Student: The target is a flavin reductase family protein, and the binder is a nanobody. Each chain is numbered straight through from its first residue, not by an antibody scheme.
Target sequence: MKKKDEVSAFSYLDETIQRLSEPGLLLVSGNMKRANVMTIGWGLLGIFWSKPFFVVAVRPSRYTHKFIEKTRDFTVNVPGRGMEETVAYCGTVSGRDRDKFEERGLTMLPSRRVSSPIIEECIINYECRVAYKTIVNIEELSSSILSLCYPYGDYHTLYFGEILTVHADEKLK
Starting nanobody: QVQLVESGGGLVQAGGSLRLSCAASGSISDFETSGWYRQAPGKQRELVAAISKSGTIKYADSVKGRFTLSRDNAKNTVYLQMNSLKPEDTAVYYCNVASYRIYWGQGTQVTVSS

Modelled complex:
């Protein structure tokens, strides 16, 4: 079991944003008996309602959407080096008919503040509680984003997750 | 890492036909979207046609009825059949696939002469 230390919500903001861009981050929702994982490439971190937030985007067609709708919490797990193939797999394969944790050797651990598990192999774990959600409003999108990202609908639900705790691998220095 | 290779572009007279192909290095059935965009000189890149993972197809109004998008999962290839071509269809055509990230091909030129 890798040792992680609790850190401030934005101690590793730069690392988190860089890895969100490449290779992507691992979003988990559920509980220790049943959870699902998917890769995200979009997200925002910042201050909303005077609290630290992680905003994630999930299409209704993704299996994980059902989990977040039930739990109203999630974790965001930042992959370490060498996890690029696992991240690609979790972003293209549905967990509806398979256990991606078992198939890719991902170890679920109990979270400290939420029902959704964290992933041990990841170097940073964000535990988030959904404070607000909204569906991307087609009427407010620029035409280029609409045509690029939503040519057939399936508009993302944006989940505003209040960051309750963050743990990071002590080897991050 | 996904690589996309477009082919089938070229010069054609108005009223003619062309078939574009886009071969992907990965399994195209795993992407949430795949399709074609185009960009004419001095204009923004615009959607031409896209197909979802489940097979739902969307066309731009300007090409509806003239262009047909299809997908061959066994060959990891997306096709754009372009019929009744007009000079206004002249553009660089880009193949696109997307999941949690968006990938583009290098583009293939289509020129429709009057």
């Amino acid at each position: 079991m890798k040792k992680k230390d609790e850190v401030s919500a934005f101690s590793y903001l730069d690392e988190t944003i860089q890895r969100l861009s490449e290779p992507g981050l691992l979003l988990v929702s559920g509980n220790m008996k049943r959870a699902n994982v998917m890769t995200i490439g979009w997200g925002l971190l910042g201050i909303f309602w005077s609290k630290p937030f992680f905003v994630v985007a999930v299409r209704p067609s993704r299996y994980t959407h059902k989990f977040i709708e039930k739990t109203r919490d999630f974790t965001v797990n930042v992959p370490g080096r060498g996890m690029e193939e696992t991240v690609a797999y979790c972003g293209t394969v549905s967990g509806r008919d398979r256990d991606k944790f078992e198939e890719r050797g991902l170890t679920m651990l109990p979270s400290r503040r939420v029902s959704s598990p964290i992933i041990e192999e990841c170097i940073i774990n964000y535990e988030c509680r959904v404070a607000y959600k909204t569906i991307v409003n087609i009427e407010e999108l620029s035409s280029s984003i609409l045509s690029l990202c939503y040519p057939y609908g399936d508009y993302h639900t944006l989940y505003f997750g209040e960051i309750l705790t963050v743990h990071a691998d002590e080897k991050l220095k | 890492q996904v690589q996309l290779v477009e082919s089938g572009g070229g010069l054609v007279q108005a009223g003619g036909s062309l078939r574009l192909s886009c071969a992907a290095s990965g399994s195209i059935s795993d992407f949430e979207t795949s399709g074609w965009y185009r960009q004419a000189p001095g204009k923004q890149r615009e959607l031409v046609a896209a197909i979802s993972k489940s097979g739902t197809i969307k066309y731009a109004d300007s090409v509806k009825g003239r262009f047909t998008l299809s997908r061959d999962n066994a060959k990891n290839t997306v096709y754009l059949q372009m019929n009744s071509l007009k000079p206004e269809d002249t553009a660089v055509y880009y193949c696109n696939v997307a999941s949690y990230r968006i990938y583009w091909g290098q583009g293939t030129q289509v020129t429709v002469s009057s």
Every structure and binding effect we discuss is computed from structural models; none has been measured.

Student: The first candidate is E32->D. E32 sits in CDR1, with its negative charge near another one, the target's D154. What would you expect if this replacement were applied to the binder and then tested against the target?

Tutor: Roughly unchanged binding is the prediction, so the parent stays as it is. In the model, D32 forms salt bridges with the target's R59 and R62, while the binder's K53 loses its hydrogen bond to the backbone of T92. The shorter acid finds positive partners, but the loss at K53 may offset that gain.

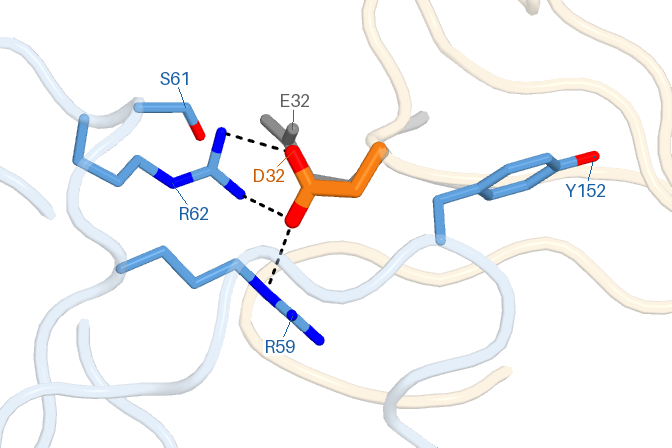
E32->D in close-up, with the old side chain in gray, the new one in orange, and target residues R59, S61, R62 and Y152 in blue. Each close-up shows one of several predicted models, with close polar atoms joined by dashes; only those that persist from model to model count as bonds in the text.

Student: Next, three replacements together: A50->F in CDR2, plus S99->P and R101->P in CDR3. A50 has no steady contact with the target, S99 makes only loose contact with G91 and T92, and R101 forms a salt bridge with E22. Up, down, or flat: binding after all three?

Tutor: Down, by a wide margin, according to the predictions. The model can't place this candidate reliably, so there are no new contacts to interpret. One likely factor is that proline has no charge and cannot replace arginine's salt bridge with E22. Still, the three changes came together, and nothing here separates their effects.

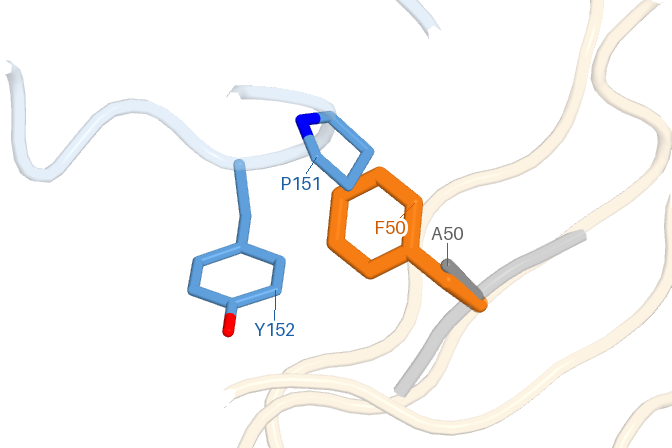
A50->F in close-up, with the variant laid onto the earlier design's pose and target residues P151 and Y152 shown.

Student: If we introduced S52->T, R101->K and I102->E together, should we expect the binder to improve? In the parent, S52 in CDR2 rests against Y152, R101 pairs with E22, and I102 in CDR3 sits against L148.

Tutor: No, a decline is predicted. T52 still rests against Y152. K101 keeps the salt bridge with E22 and adds a hydrogen bond to the backbone of S21. E102, however, has only loose contact with W42, L148 and C149. My inference is that a charged group suits the neighborhood of L148 poorly, though this bundle can't prove that E102 is the culprit.

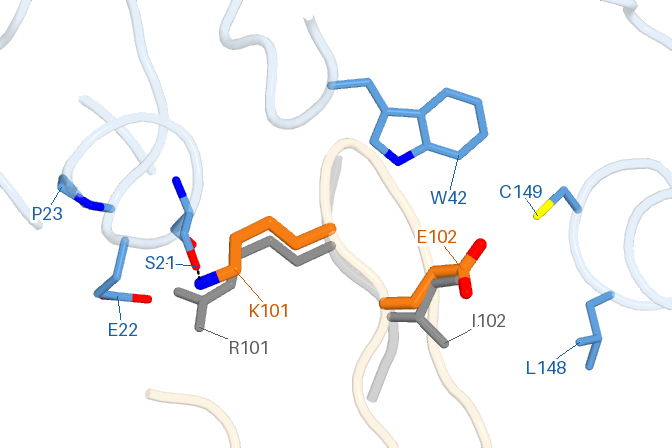
R101->K and I102->E in close-up, with target residues S21, E22, P23, W42, L148 and C149.

Student: Verdict on I57->L, then? I57 is in CDR2 and has no steady contact with the target.

Tutor: Neutral, as predicted, and the parent is unchanged. L57 merely grazes Y152. Isoleucine and leucine are similar in size and equally greasy, so a small effect is unsurprising at a position that contributes so little contact.

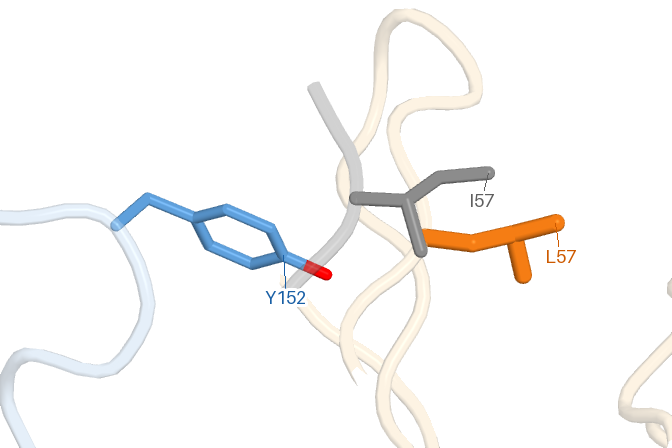
I57->L in close-up, with target residue Y152.

Student: Back to position 52, this time with S52->N alone. The serine rests against Y152. What would you expect if the asparagine were tested against the target?

Tutor: Stronger binding is predicted, so N52 joins the parent. The residue still lies against Y152, and its backbone now hydrogen-bonds to Y152 as well. I102 loses its contact with L148, but the overall prediction still improves. Asparagine's larger polar side chain may suit this spot better, although the new hydrogen bond comes from the backbone, not from that side chain.

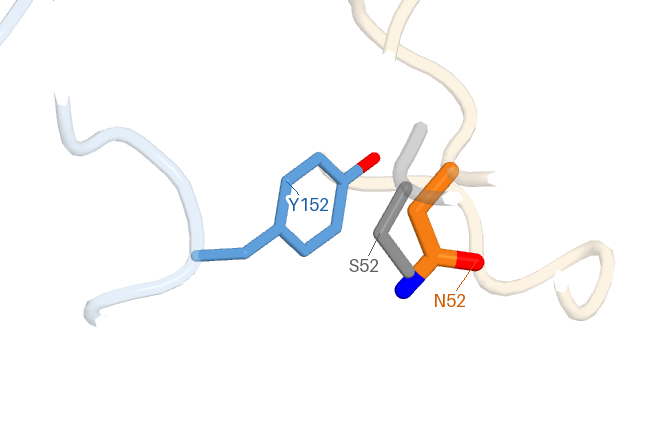
S52->N in close-up, with target residue Y152.

Student: Now Y100->R, in CDR3. In the current parent, the tyrosine lies against T39, I40 and G91, and its side chain hydrogen-bonds to the backbone of P23. Up, down, or flat: binding after this replacement?

Tutor: Down, and steeply, in the predictions. The model gives no dependable placement for the new complex, so we can't trace what R100 does. The likely problem is that arginine brings a positive charge and loses the aromatic ring that covered T39 and I40.

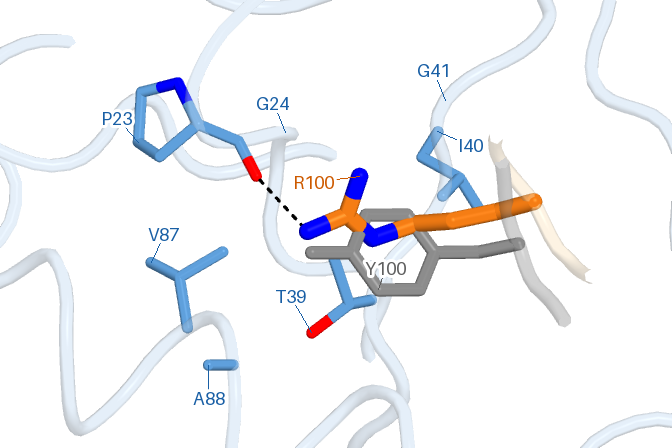
Y100->R in close-up, with target residues P23, G24, T39, I40, G41, V87 and A88.

Student: If we introduced D30->L in CDR1, should we expect the binder to improve? The aspartate sits against T92.

Tutor: No, the prediction is a decline, so D30 stays. L30 has no steady contact with the target. A plausible reading is that a greasy side chain gains nothing here because it finds no greasy partner.

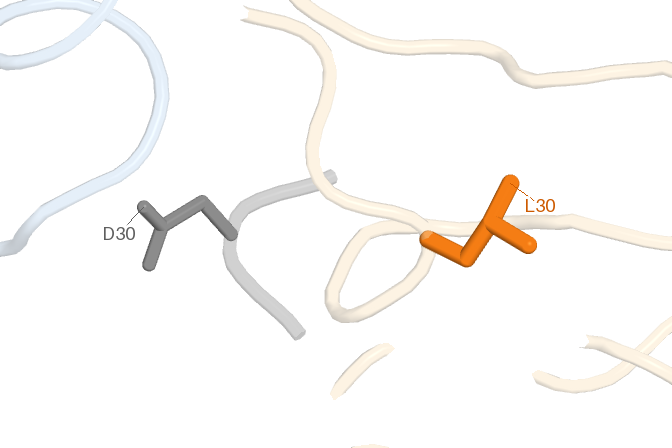
D30->L in close-up, with the old binder laid onto the new pose and no target residue near enough to be drawn.

Student: Verdict on E32->D, T56->V and A98->M combined? In this parent, E32 in CDR1 and A98 in CDR3 have no steady target contacts. T56 in CDR2 lies against Y152 and hydrogen-bonds to it through its backbone.

Tutor: Beneficial, by prediction, and all three replacements enter the parent alongside N52. D32 forms a salt bridge with R62, M98 reaches C149, and V56 keeps both of T56's interactions. I102 regains L148, while Y37 loses contact with S147 and A50 with Y152. The new charge pairing and the larger greasy side chain at 98 may both help, but the gain belongs to the set. E32->D alone looked neutral in the original parent.

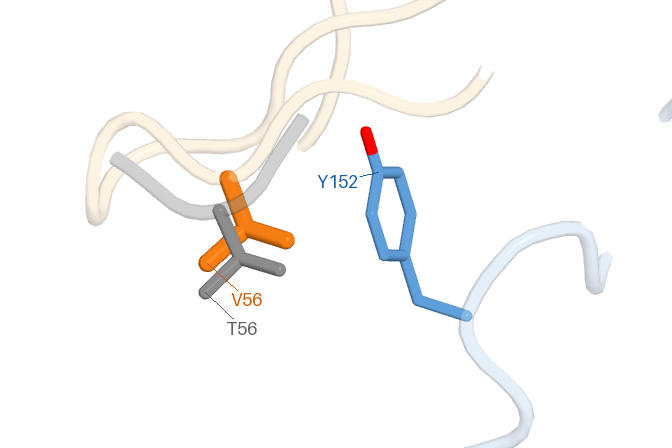
T56->V in close-up, with target residue Y152.

Student: Suppose I51->T in CDR2 and M98->D in CDR3 are made together. I51 hydrogen-bonds to Y152 through its backbone, and M98 sits against C149. What would you expect against the target?

Tutor: Weaker binding is predicted, and neither replacement is kept. D98 does form a salt bridge with R59, and D30 forms one with R62. Backbone hydrogen bonds also appear from S29 and D30 to T92. Against that, T51 is left with only slight contact with Y152, and Y37 loses its hydrogen bond to the backbone of S147 and its contact with L148. Perhaps the added charge pairs don't repay those losses, but the two replacements can't be judged separately.

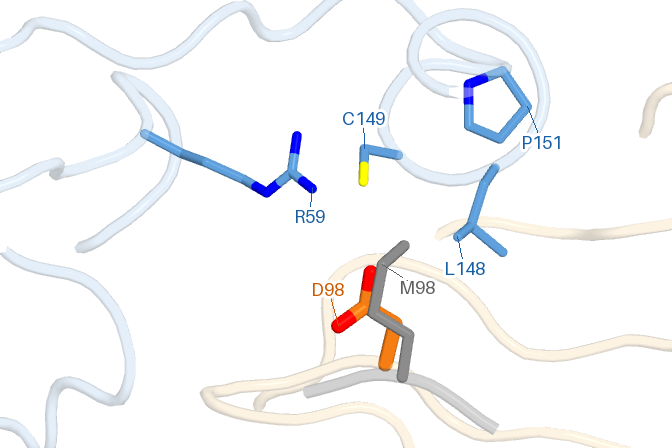
M98->D in close-up, with target residues R59, L148, C149 and P151.

Student: Another pair: D30->L with N52->S. D30 touches T92, while N52 touches Y152 and hydrogen-bonds to it through its backbone. Up, down, or flat?

Tutor: Down, the predictions say. Yet L30 still touches T92, S52 keeps both interactions with Y152, and A50 even gains contact with Y152. The listed contacts therefore don't explain the decline. It does agree with the earlier single replacements, where leucine at 30 looked worse than aspartate and asparagine at 52 looked better than serine.

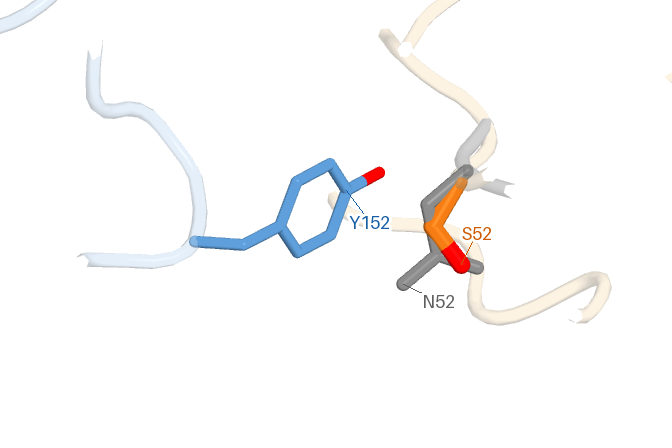
N52->S in close-up, with target residue Y152.

Student: If we introduced I102->F in CDR3, should we expect the binder to improve? The isoleucine sits against L148.

Tutor: No, no meaningful change is expected. F102 covers L148 and C149, and Y37 gains a hydrogen bond to the backbone of L148, but M98 loses its contact with C149. Both side chains are greasy, and the larger one seems partly to take over M98's contact instead of adding to it.

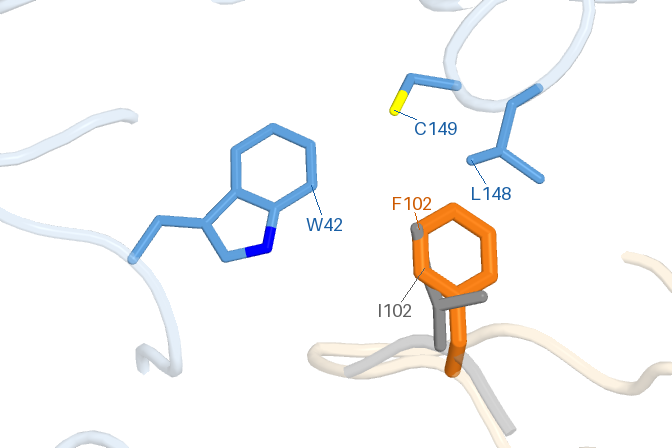
I102->F in close-up, with target residues W42, L148 and C149.

Student: Verdict on N96->E, S99->P and R101->G, all in CDR3? N96 only brushes L148, and S99 is in loose contact with R62, G91 and T92. R101 has its salt bridge with E22 and a hydrogen bond to the backbone of S21.

Tutor: Detrimental, and strongly so, by prediction. P99 touches T92 and hydrogen-bonds to R62 through its backbone, while E96 still only brushes L148. G101 is reduced to slight contact with W42. Elsewhere, Q1 reaches E22 and D32 reaches R59, but D32 also comes near the like charge of D154. N52 loses its backbone hydrogen bond to Y152, and Y100 loses I40. Glycine has no side chain to pair with E22, which is a likely part of the damage, though not an isolated one.

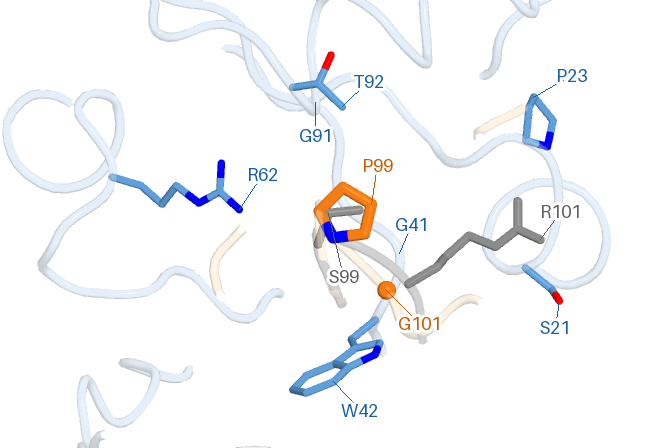
S99->P and R101->G in close-up, with target residues S21, P23, G41, W42, R62, G91 and T92.

Student: Position 100 again, now with Y100->N alone. The tyrosine currently covers T39, I40, A88 and G91. What would you expect from this candidate?

Tutor: Much weaker binding, according to the predictions. N100 stays against T39 and G91, and its side chain hydrogen-bonds to the backbone of T39, but contact with I40 and A88 is gone. M98 picks up P151. The probable reason is that a small polar side chain can't replace the broad aromatic surface, even with a hydrogen bond of its own.

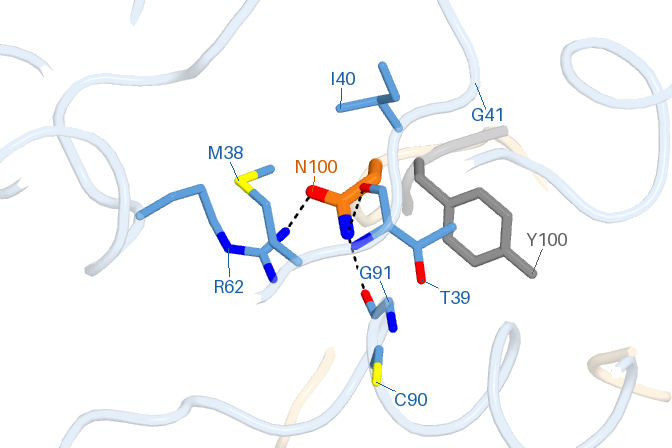
Y100->N in close-up, with target residues M38, T39, I40, G41, R62, C90 and G91.

Student: Now D32->M, S99->R and Y100->R together. D32 holds its salt bridge with R62, S99 is in loose contact with R62, G91 and T92, and Y100 covers T39, I40, A88 and G91. Up, down, or flat?

Tutor: Down, with a large predicted loss. Again the model settles on no trustworthy arrangement, so the new contacts are unknown. Y100->R was also strongly unfavorable alone, in an earlier parent, so losing the ring is a reasonable suspect. Methionine at 32 also gives up the charge that paired with R62, and the shares can't be divided.

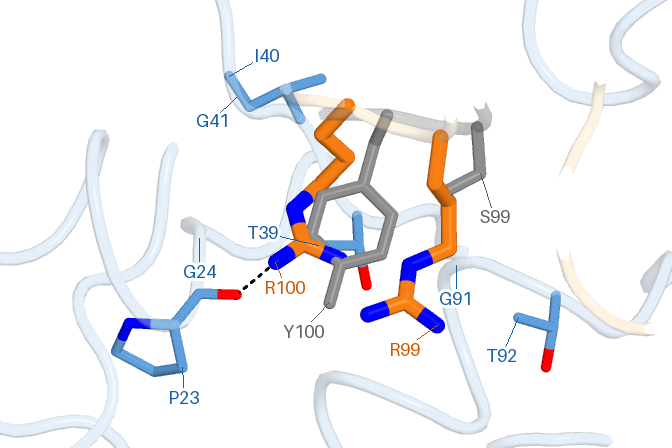
Y100->R and S99->R in close-up, with target residues P23, G24, T39, I40, G41, G91 and T92.

Student: If we introduced T33->V in CDR1 and Y100->F in CDR3, should we expect the binder to improve? T33 rests against Y152, and Y100 still covers T39, I40, A88 and G91.

Tutor: Yes, improvement is predicted, and both replacements join the parent. V33 stays against Y152, and F100 stays against T39, I40 and G91, though not A88. Y37 gains S147 and M98 gains P151, while I102 loses L148. Phenylalanine keeps the aromatic ring without tyrosine's hydroxyl, which may suit this largely greasy contact. How much V33 contributes is unknown.

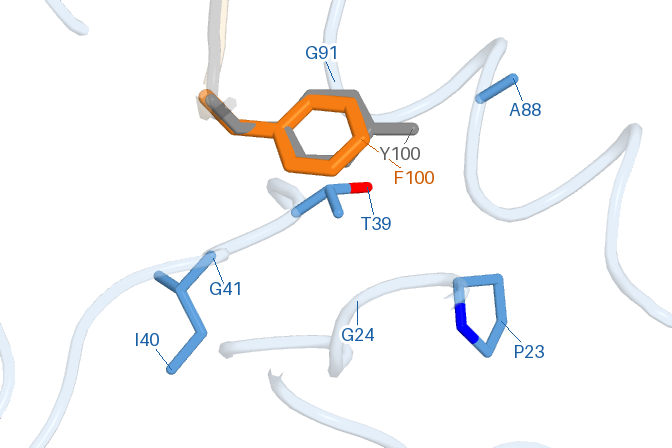
Y100->F in close-up, with target residues P23, G24, T39, I40, G41, A88 and G91.

Student: Verdict on D30->G, I57->L and S99->A together? D30 sits against T92, I57 grazes Y152, and S99 is in loose contact with R62, G91 and T92.

Tutor: Neutral, by prediction, so the parent stands. G30 keeps only a slight touch on T92, and L57 and A99 behave much like the residues they replace. V33 gains P151, I102 gains C149, and R101 gains a hydrogen bond to the backbone of L20. These are mostly small side chains at lightly used positions, which probably explains the small net effect. Any opposing effects would be hidden in the sum.

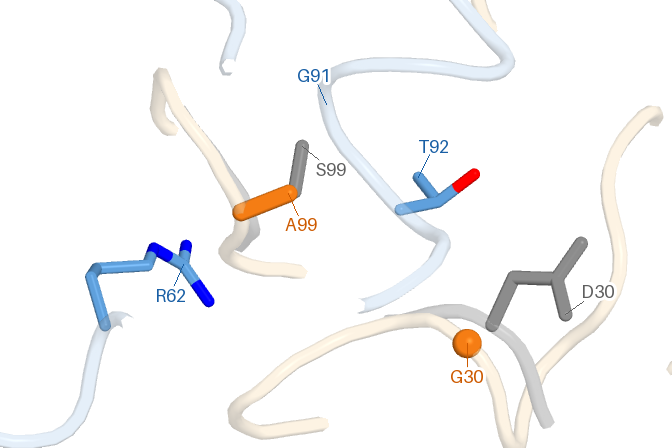
S99->A and D30->G in close-up, with target residues R62, G91 and T92.

Student: Then take S99->A alone, with the serine still in loose contact with R62, G91 and T92. What would you expect?

Tutor: Roughly unchanged binding, as predicted. A99 keeps the same loose contacts, R101 gains the hydrogen bond to the backbone of L20, and I102 gains C149. Serine and alanine are both small, so the swap probably disturbs little.

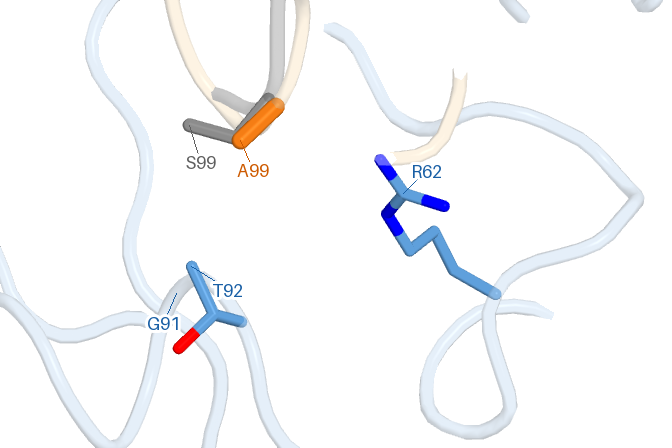
S99->A in close-up, with target residues R62, G91 and T92.

Student: And F100->L with R101->K? F100 covers T39, I40 and G91, while R101 pairs with E22 and hydrogen-bonds to the backbone of S21. Up, down, or flat?

Tutor: Down, and by a lot, in the predictions. K101 keeps the salt bridge and the hydrogen bond, and also lies against E22. L100 still touches T39 and I40 but loses G91. V33 gains P151, and I102 regains L148. The missing aromatic ring is the likelier cause, since lysine preserves arginine's interactions, but the pair was never split.

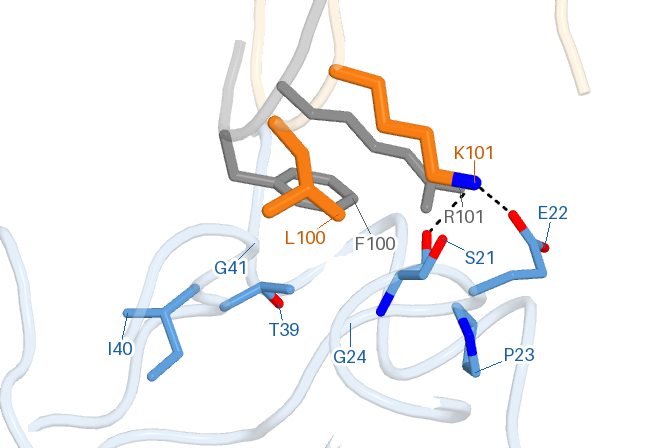
F100->L and R101->K in close-up, with target residues S21, E22, P23, G24, T39, I40 and G41.

Student: Which design comes out best overall?

Tutor: The parent that gained V33 and F100. Compared with the start, it carries E32->D, T33->V, S52->N, T56->V, A98->M and Y100->F, and its predicted binding is far better.
Best design: QVQLVESGGGLVQAGGSLRLSCAASGSISDFDVSGWYRQAPGKQRELVAAINKSGVIKYADSVKGRFTLSRDNAKNTVYLQMNSLKPEDTAVYYCNVMSFRIYWGQGTQVTVSS

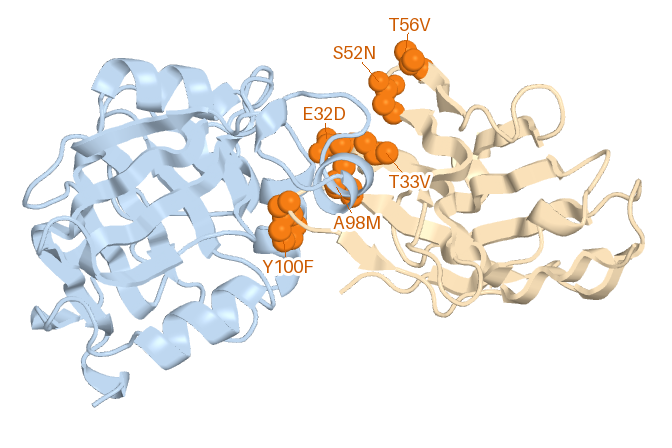
The whole final complex, with the target in pale blue, the binder in pale orange, and the side chains that differ from the start as orange spheres.

Student: So what does this target want from a binder?

Tutor: Above all, the predictions favor an aromatic side chain at 100, against T39, I40 and G91. Arginine and asparagine each looked far worse there alone, and leucine did so alongside R101->K. Phenylalanine came out ahead, though paired with T33->V.

Beside it, position 101 appears to need a positive charge for E22. Proline and glycine appeared only in candidates that fell sharply. Lysine keeps the salt bridge, but both candidates carrying it declined, so arginine is the safer choice.

Around Y152, asparagine at 52 is favored over serine, and valines at 33 and 56 fit within improved combinations. Near L148 and C149, greasy side chains look suitable: methionine at 98 came in with a successful set, and isoleucine and phenylalanine at 102 scored alike. Acids at 98 and 102 appeared only in weaker candidates, never alone. Y37 and W104 also contact this region, but neither was varied.

In CDR1, aspartate at 32 can pair with R62, although its separate benefit is unproven. Leucine at 30 is best avoided, while glycine was tolerated within a neutral set. At 99, alanine is as good as serine, whereas proline and arginine appeared only in candidates that fell sharply. Position 57 accepts isoleucine or leucine.

The broader lesson is that a new salt bridge or hydrogen bond does not guarantee a better prediction. Keep the aromatic contact at 100 and the charge pairing at 101 first, then adjust the edges.